Interviewer: The target is a metal-binding protein from Pleomorphomonas.

Target sequence: MKSHLLAIALLAASTSLAGAAGQTVDVVLNEGCMCCHEWIAHMQAAGYTVNASELDYDAITARKTQLGIPEDAASCHTAVVGGYAIEGHVPAALVDRLLAEKPDAVGLAAPGMPLGSPGMGADADAEPFDVLLIGKDGATRVFATVEPDRG

Starting minibinder: QVPPHAPISDEEFERLRREVEELLERVLERLEERGRRRQRVTVEPIRFKNGGGMLRVRVGSEEFFVRSYDGRFYFEFGNAREIHEIIEELEREQ

Structure prediction before any mutation:
Amino acid sequence: MKSHLLAIALLAASTSLAGAAGQTVDVVLNEGCMCCHEWIAHMQAAGYTVNASELDYDAITARKTQLGIPEDAASCHTAVVGGYAIEGHVPAALVDRLLAEKPDAVGLAAPGMPLGSPGMGADADAEPFDVLLIGKDGATRVFATVEPDRG
Amino acid sequence: QVPPHAPISDEEFERLRREVEELLERVLERLEERGRRRQRVTVEPIRFKNGGGMLRVRVGSEEFFVRSYDGRFYFEFGNAREIHEIIEELEREQ
Repeated sequence: MKSHLLAIALLAASTSLAGAAGQTVDVVLNEGCMCCHEWIAHMQAAGYTVNASELDYDAITARKTQLGIPEDAASCHTAVVGGYAIEGHVPAALVDRLLAEKPDAVGLAAPGMPLGSPGMGADADAEPFDVLLIGKDGATRVFATVEPDRG
Repeated sequence: QVPPHAPISDEEFERLRREVEELLERVLERLEERGRRRQRVTVEPIRFKNGGGMLRVRVGSEEFFVRSYDGRFYFEFGNAREIHEIIEELEREQ
């Protein structure tokens, strides 16, 4: 009888943390991608558990297509978090926001490798960059504009 | 496993730039052999406050980055798939 109360309490604690901490990031990347590993470290520092798989180009490209990531939104690595695609160097705070808001969407993208994004360095000549929300129809819109840390 | 943005001397960074520019001439030749028009190329040095650095390379609408660590070059290709394939071919030929 007391074990059911403990299980309920544990479930309640789990649901209160589900938005940010305790989520798993499944990421695919090319072997030797240094910026990808730095993004992984950024997500781990934010409390995510990261499972990384090194795949060749064709397999990563196929994964992006399967997830519905537009070619013009593509980056060096592709992740899945809480059923959402996360393409590229998306800040953990925006992944947190995505998981809290739960929009009806494919996920987020930071196209390319923006200077000043997590894993790409943060210093001189970094510029603001957009993080896009990818709609189920493949159309994108700005989810946030990020001001990079210039020091 | 993969090191963070580590400091790089000005001398080593200039060596990186020179060697990447030489590599790019060979990459452009291979793209032309594959039927691509000669692409506009830029090589932009990026230096960090911690003394690190990398090169931002653009070939037409594609881009990649290059860093040097412990005497080796590390490439970050994103979606520059054809450039990546050509660089791998060139590396196998040396």

Designer: All structures and outcomes here are computed, with binding judged from modelled interfaces rather than measured.

Interviewer: The first trial puts leucine in place of the binder's Gly78. What happens?

Designer: Predicted binding is reduced. This loop glycine only grazes the target. Leucine rests against the target's Ser75, Gly112 and Met113, and binder Ala80 gains a backbone hydrogen bond to target Tyr57. These added contacts don't explain the loss. The starting design remains the template.

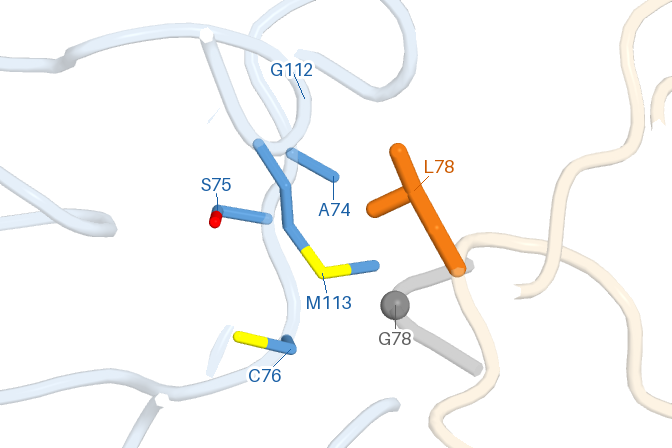
Leucine in place of Gly78 near target Ser75, Gly112 and Met113, with the old residue gray, the new orange and the target blue. The close-ups each come from a single predicted structure, whose polar contacts are dashed; the text counts only contacts that most of the models share.

Interviewer: What about methionine in place of Val2, with serine in place of Phe75?

Designer: Predicted binding is greatly reduced. Val2, in the binder's opening loop, lies against target Met34 and His37, while Phe75, on the fourth strand, just brushes target Gly32. The variant cannot be placed reliably, and neither edit can be singled out.

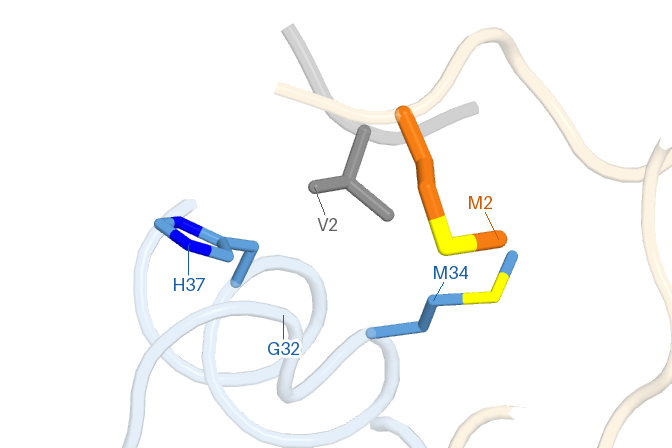
Methionine in place of Val2, overlaid on the template's pose near target Met34 and His37.

Interviewer: And arginine in place of the binder's Glu76?

Designer: It sharply reduces predicted binding and leaves the pose uncertain. Glu76, also on the fourth strand, nestles against target Met34 and Cys35 and hydrogen-bonds to their backbone. Its carboxylate probably accepts bonds from backbone amides, which positively charged arginine cannot do.

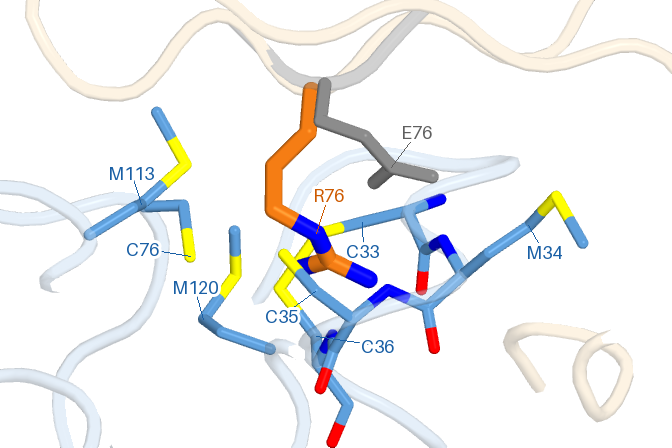
Arginine in place of Glu76, overlaid on the template's pose near target Met34 and Cys35.

Interviewer: Next come arginine in place of Met54 and glutamine in place of Arg81.

Designer: Predicted binding is much reduced, with no dependable pose. Met54, on the binder's second strand, touches target Met120. Arg81, on its second helix, leans on target Tyr57 and forms a salt bridge with Asp58. The pair puts charge at a hydrophobic contact and removes it from an ionic one; either could matter.

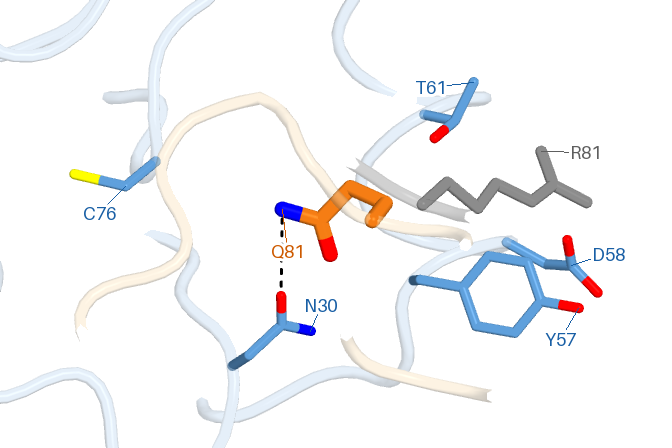
Glutamine in place of Arg81, near target Tyr57 and Asp58.

Interviewer: How does lysine in place of Glu76 fare?

Designer: Again predicted binding is greatly reduced, and the placement is doubtful. Lysine is slimmer than arginine, but likewise cannot accept hydrogen bonds from the target's backbone.

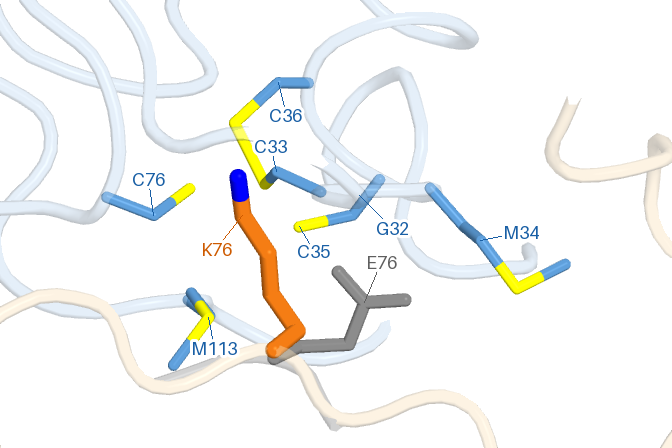
Lysine in place of Glu76, overlaid on the template's pose near target Met34 and Cys35.

Interviewer: Take phenylalanine in place of Gly78, with valine in place of Ile83.

Designer: Predicted binding is essentially unchanged. The ring meets target Ser75, Gly112 and Met113, as leucine does, while helix position 83 makes no lasting contact either way. Binder Ala80 gains its bond to target Tyr57, but binder His5 loses one to target Glu38 as the opening loop's contacts shift. Gains and losses may cancel, and the template stays.

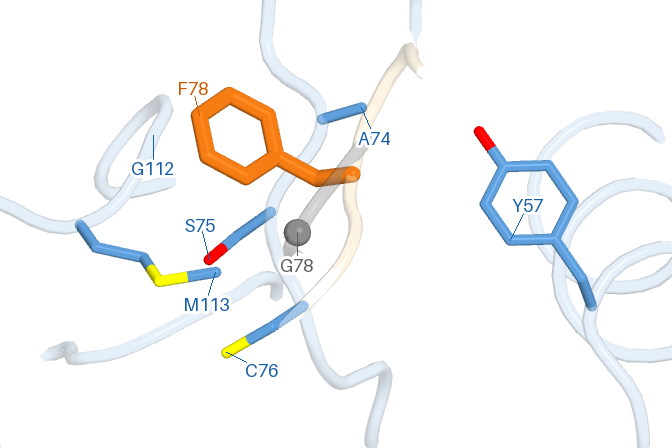
Phenylalanine in place of Gly78, near target Ser75, Gly112 and Met113.

Interviewer: What of isoleucine in place of Pro3 and phenylalanine in place of His84?

Designer: Together they reduce predicted binding, and the pose becomes unreliable. In the template, Pro3 touches target Met34 and His84 touches target Tyr57. Losing proline's stiffness in the loop or histidine's polarity on the helix could be responsible.

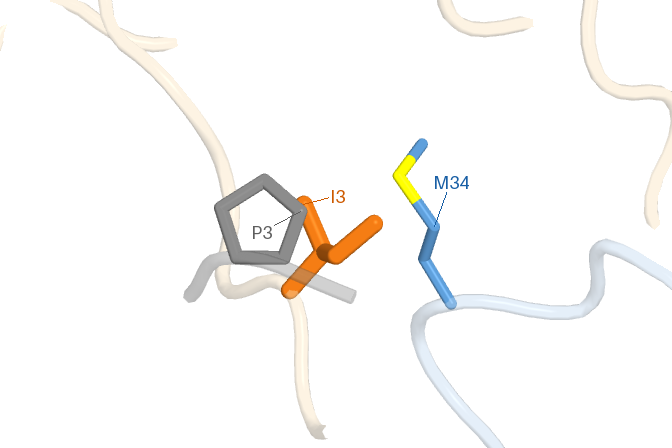
Isoleucine in place of Pro3, near target Met34.

Interviewer: Suppose we have tyrosine in place of Glu76.

Designer: Predicted binding is heavily reduced, without a trustworthy pose. Tyrosine is neutral, so the trouble seems to go beyond positive charge. Its bulky ring and hydroxyl are presumably a poor substitute for a carboxylate against the target's backbone.

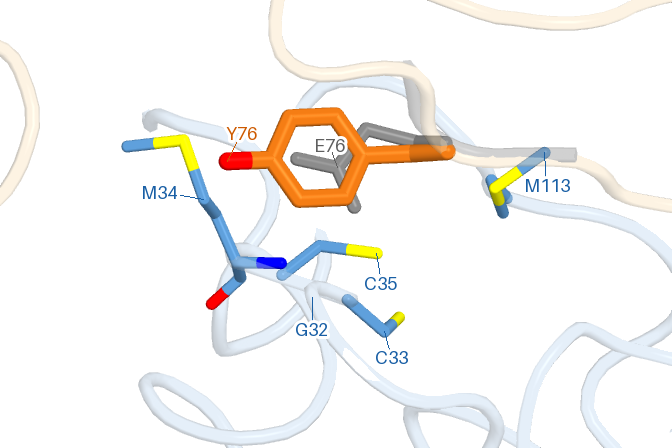
Tyrosine in place of Glu76, overlaid on the template's pose near target Met34 and Cys35.

Interviewer: And leucine in place of Phe48, alongside methionine in place of Glu76?

Designer: Predicted binding is reduced, and the arrangement is unclear. Phe48, on the binder's first strand, sits against target Gly121. Methionine has roughly glutamate's reach without its oxygens, which fits a need for hydrogen bonding, though the lost ring may contribute.

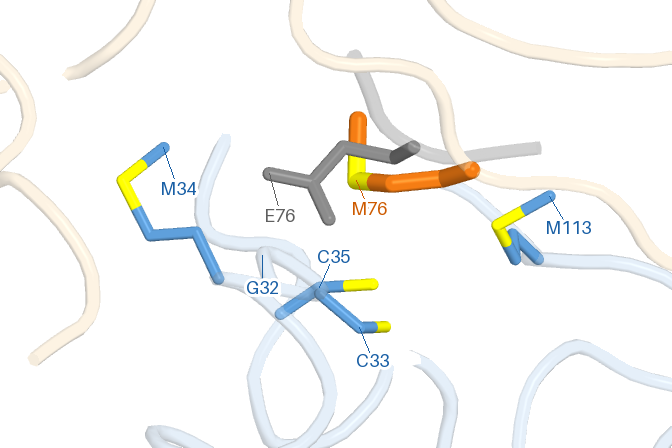
Methionine in place of Glu76, near target Met34 and Cys35.

Interviewer: Now asparagine in place of Phe75, with valine in place of Ala80.

Designer: The pair greatly reduces predicted binding and gives no settled pose. Phe75 and the loop residue Ala80 only skim target Gly32 and Tyr57, respectively, so contacts explain little. Phe75 may support the binder's own fold, but it is not changed alone.

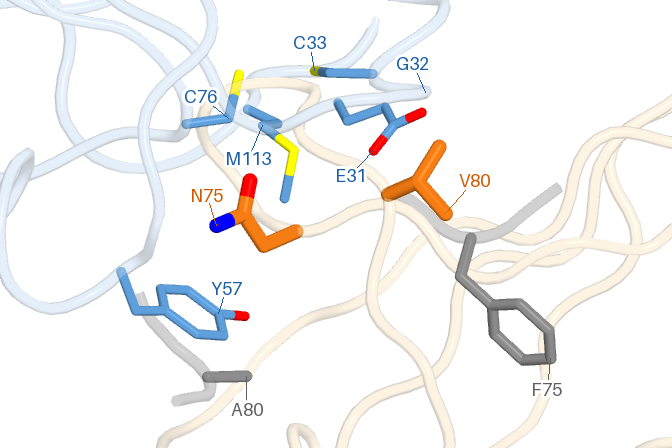
Valine in place of Ala80 and asparagine in place of Phe75, overlaid on the template's pose near target Gly32 and Tyr57.

Interviewer: What about aspartate in place of Phe75 and tryptophan in place of Glu76?

Designer: Predicted binding is far reduced, with the placement in doubt. The acid at position 75 evidently cannot make up for Glu76's backbone bonds, perhaps because neighbouring side chains on a strand point opposite ways. Either edit could do harm.

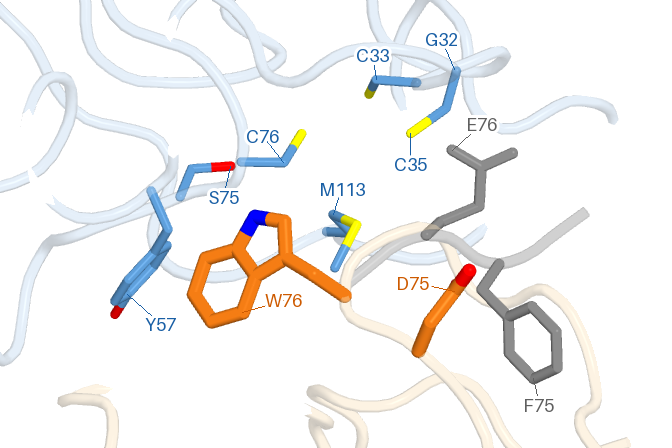
Tryptophan in place of Glu76 and aspartate in place of Phe75, near target Gly32, Cys33 and Cys35.

Interviewer: Then valine in place of Glu76, plus lysine in place of Arg81?

Designer: Predicted binding is steeply reduced, and no pose is convincing. Lysine keeps the charge that pairs with target Asp58, whereas valine's side chain cannot hydrogen-bond. Earlier trials make valine the likelier cause.

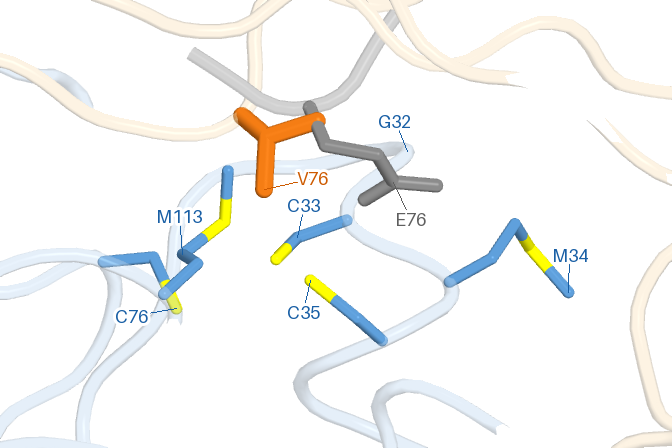
Valine in place of Glu76, near target Met34 and Cys35.

Interviewer: How about glutamine in place of Gly78?

Designer: That leaves predicted binding about unchanged. Glutamine settles against target Ala74 and Ser75, so there is apparently room for a side chain, but filling it brings no benefit. The template keeps glycine.

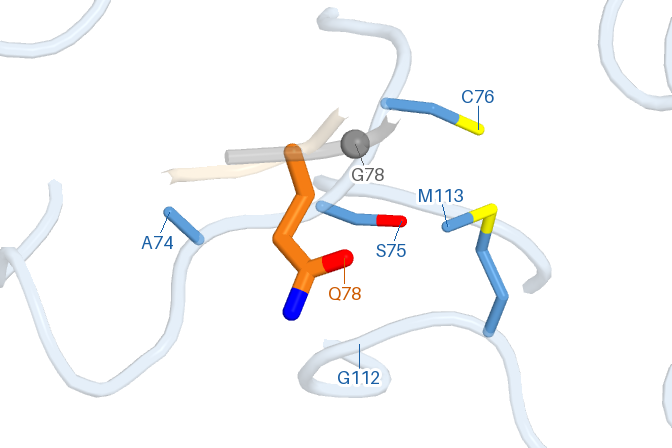
Glutamine in place of Gly78, near target Ala74 and Ser75.

Interviewer: Consider leucine in place of Ile46 and leucine in place of Arg81.

Designer: Predicted binding is practically unchanged. On the first strand, Leu46 meets target Leu115 more fully than isoleucine does. Leu81 keeps the contact with target Tyr57 but loses the salt bridge to Asp58, and the opening loop's contacts shift again. The bridge looks dispensable here, though hydrophobic contact may compensate. Neither edit is kept.

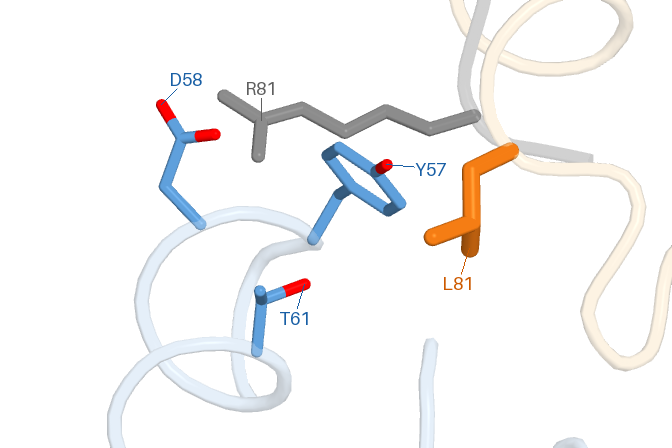
Leucine in place of Arg81, near target Tyr57 and Asp58.

Interviewer: What follows from threonine in place of Val2 and glutamine in place of Asn79?

Designer: Predicted binding is greatly improved. Thr2 keeps target Met34 and trades His37 for Glu38. The loop residue Asn79 only grazes target Glu71, Ala74 and Ser75, whereas Gln79 fits against the latter two, plausibly through its longer reach. This trial cannot divide the credit, and both edits enter the template.

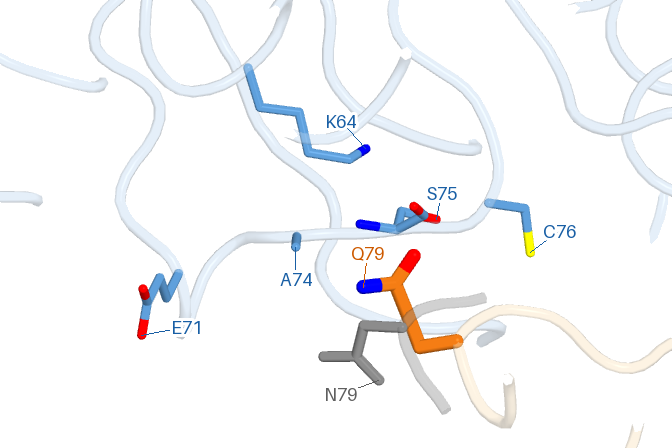
Glutamine in place of Asn79, near target Glu71, Ala74 and Ser75.

Interviewer: On that template, what does valine in place of Ala6 do?

Designer: It improves predicted binding. Neither residue makes a persistent contact from this spot in the opening loop, so contacts don't explain the gain. Val6 is carried forward.

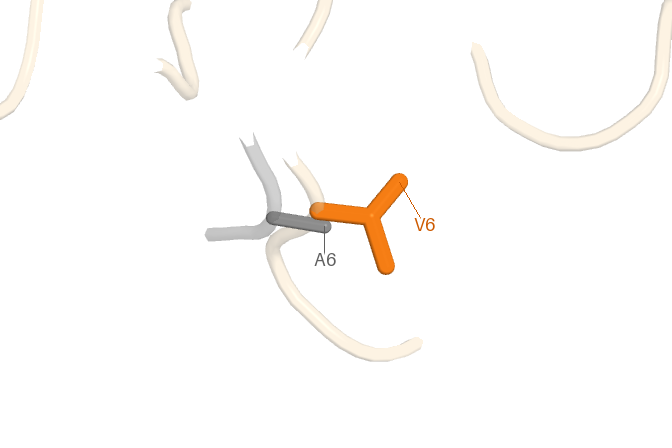
Valine in place of Ala6, with no target residue close enough to be drawn.

Interviewer: And valine in place of Thr2?

Designer: Predicted binding is effectively unchanged. In this template threonine touches only target Met34, and valine adds His37 and Glu38 to no advantage. Since this undoes one of the paired edits, Gln79 probably accounts for their gain. Thr2 stays.

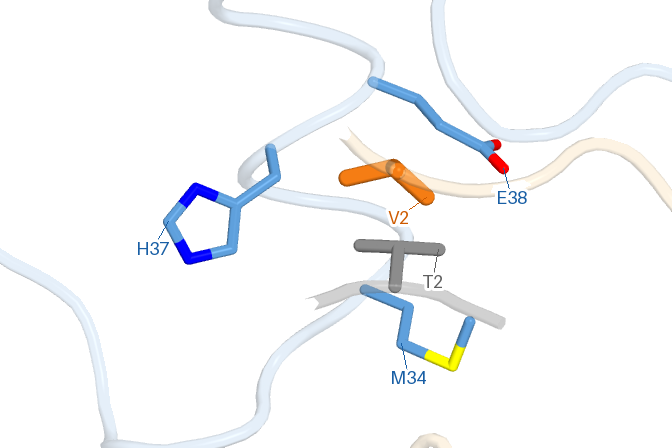
Valine in place of Thr2, near target Met34, His37 and Glu38.

Interviewer: Which design comes out best overall?

Designer: The one with Thr2, Val6 and Gln79. Its modelled interface is confident, and its predicted binding is greatly improved over the start.

Final sequence: QTPPHVPISDEEFERLRREVEELLERVLERLEERGRRRQRVTVEPIRFKNGGGMLRVRVGSEEFFVRSYDGRFYFEFGQAREIHEIIEELEREQ

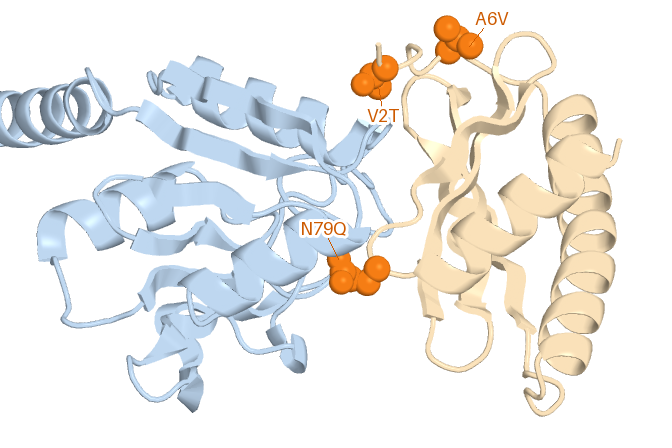
The final complex, with the target pale blue, the binder pale orange and side chains that differ from the start as orange spheres.

Interviewer: What does this target want from a binder?

Designer: Above all, the predictions favor Glu76, a carboxylate bonding to the backbone of target Met34 and Cys35. They also favor glutamine at binder position 79, reaching target Ala74 and Ser75, and valine at 6. Position 2 accepts threonine or valine.

Other modelled contacts are never tested singly. Binder Pro3, Arg67 and Tyr74 surround target Met34, and Phe65 covers the target's hydrophobic Met113, Leu115 and Met120. Binder Arg56, Arg67 and Arg81 pair with the target's acidic Glu127, Glu38 and Asp58, respectively. Binder Lys49 hydrogen-bonds to target Asp123 and Gly151, and binder His84 to target Tyr57.

The predictions argue against replacing Glu76, whether with basic, aromatic or aliphatic residues, and against leucine at 78, where added bulk never helps. More tentatively, since the evidence comes from paired edits, they disfavor small polar residues in place of Phe75.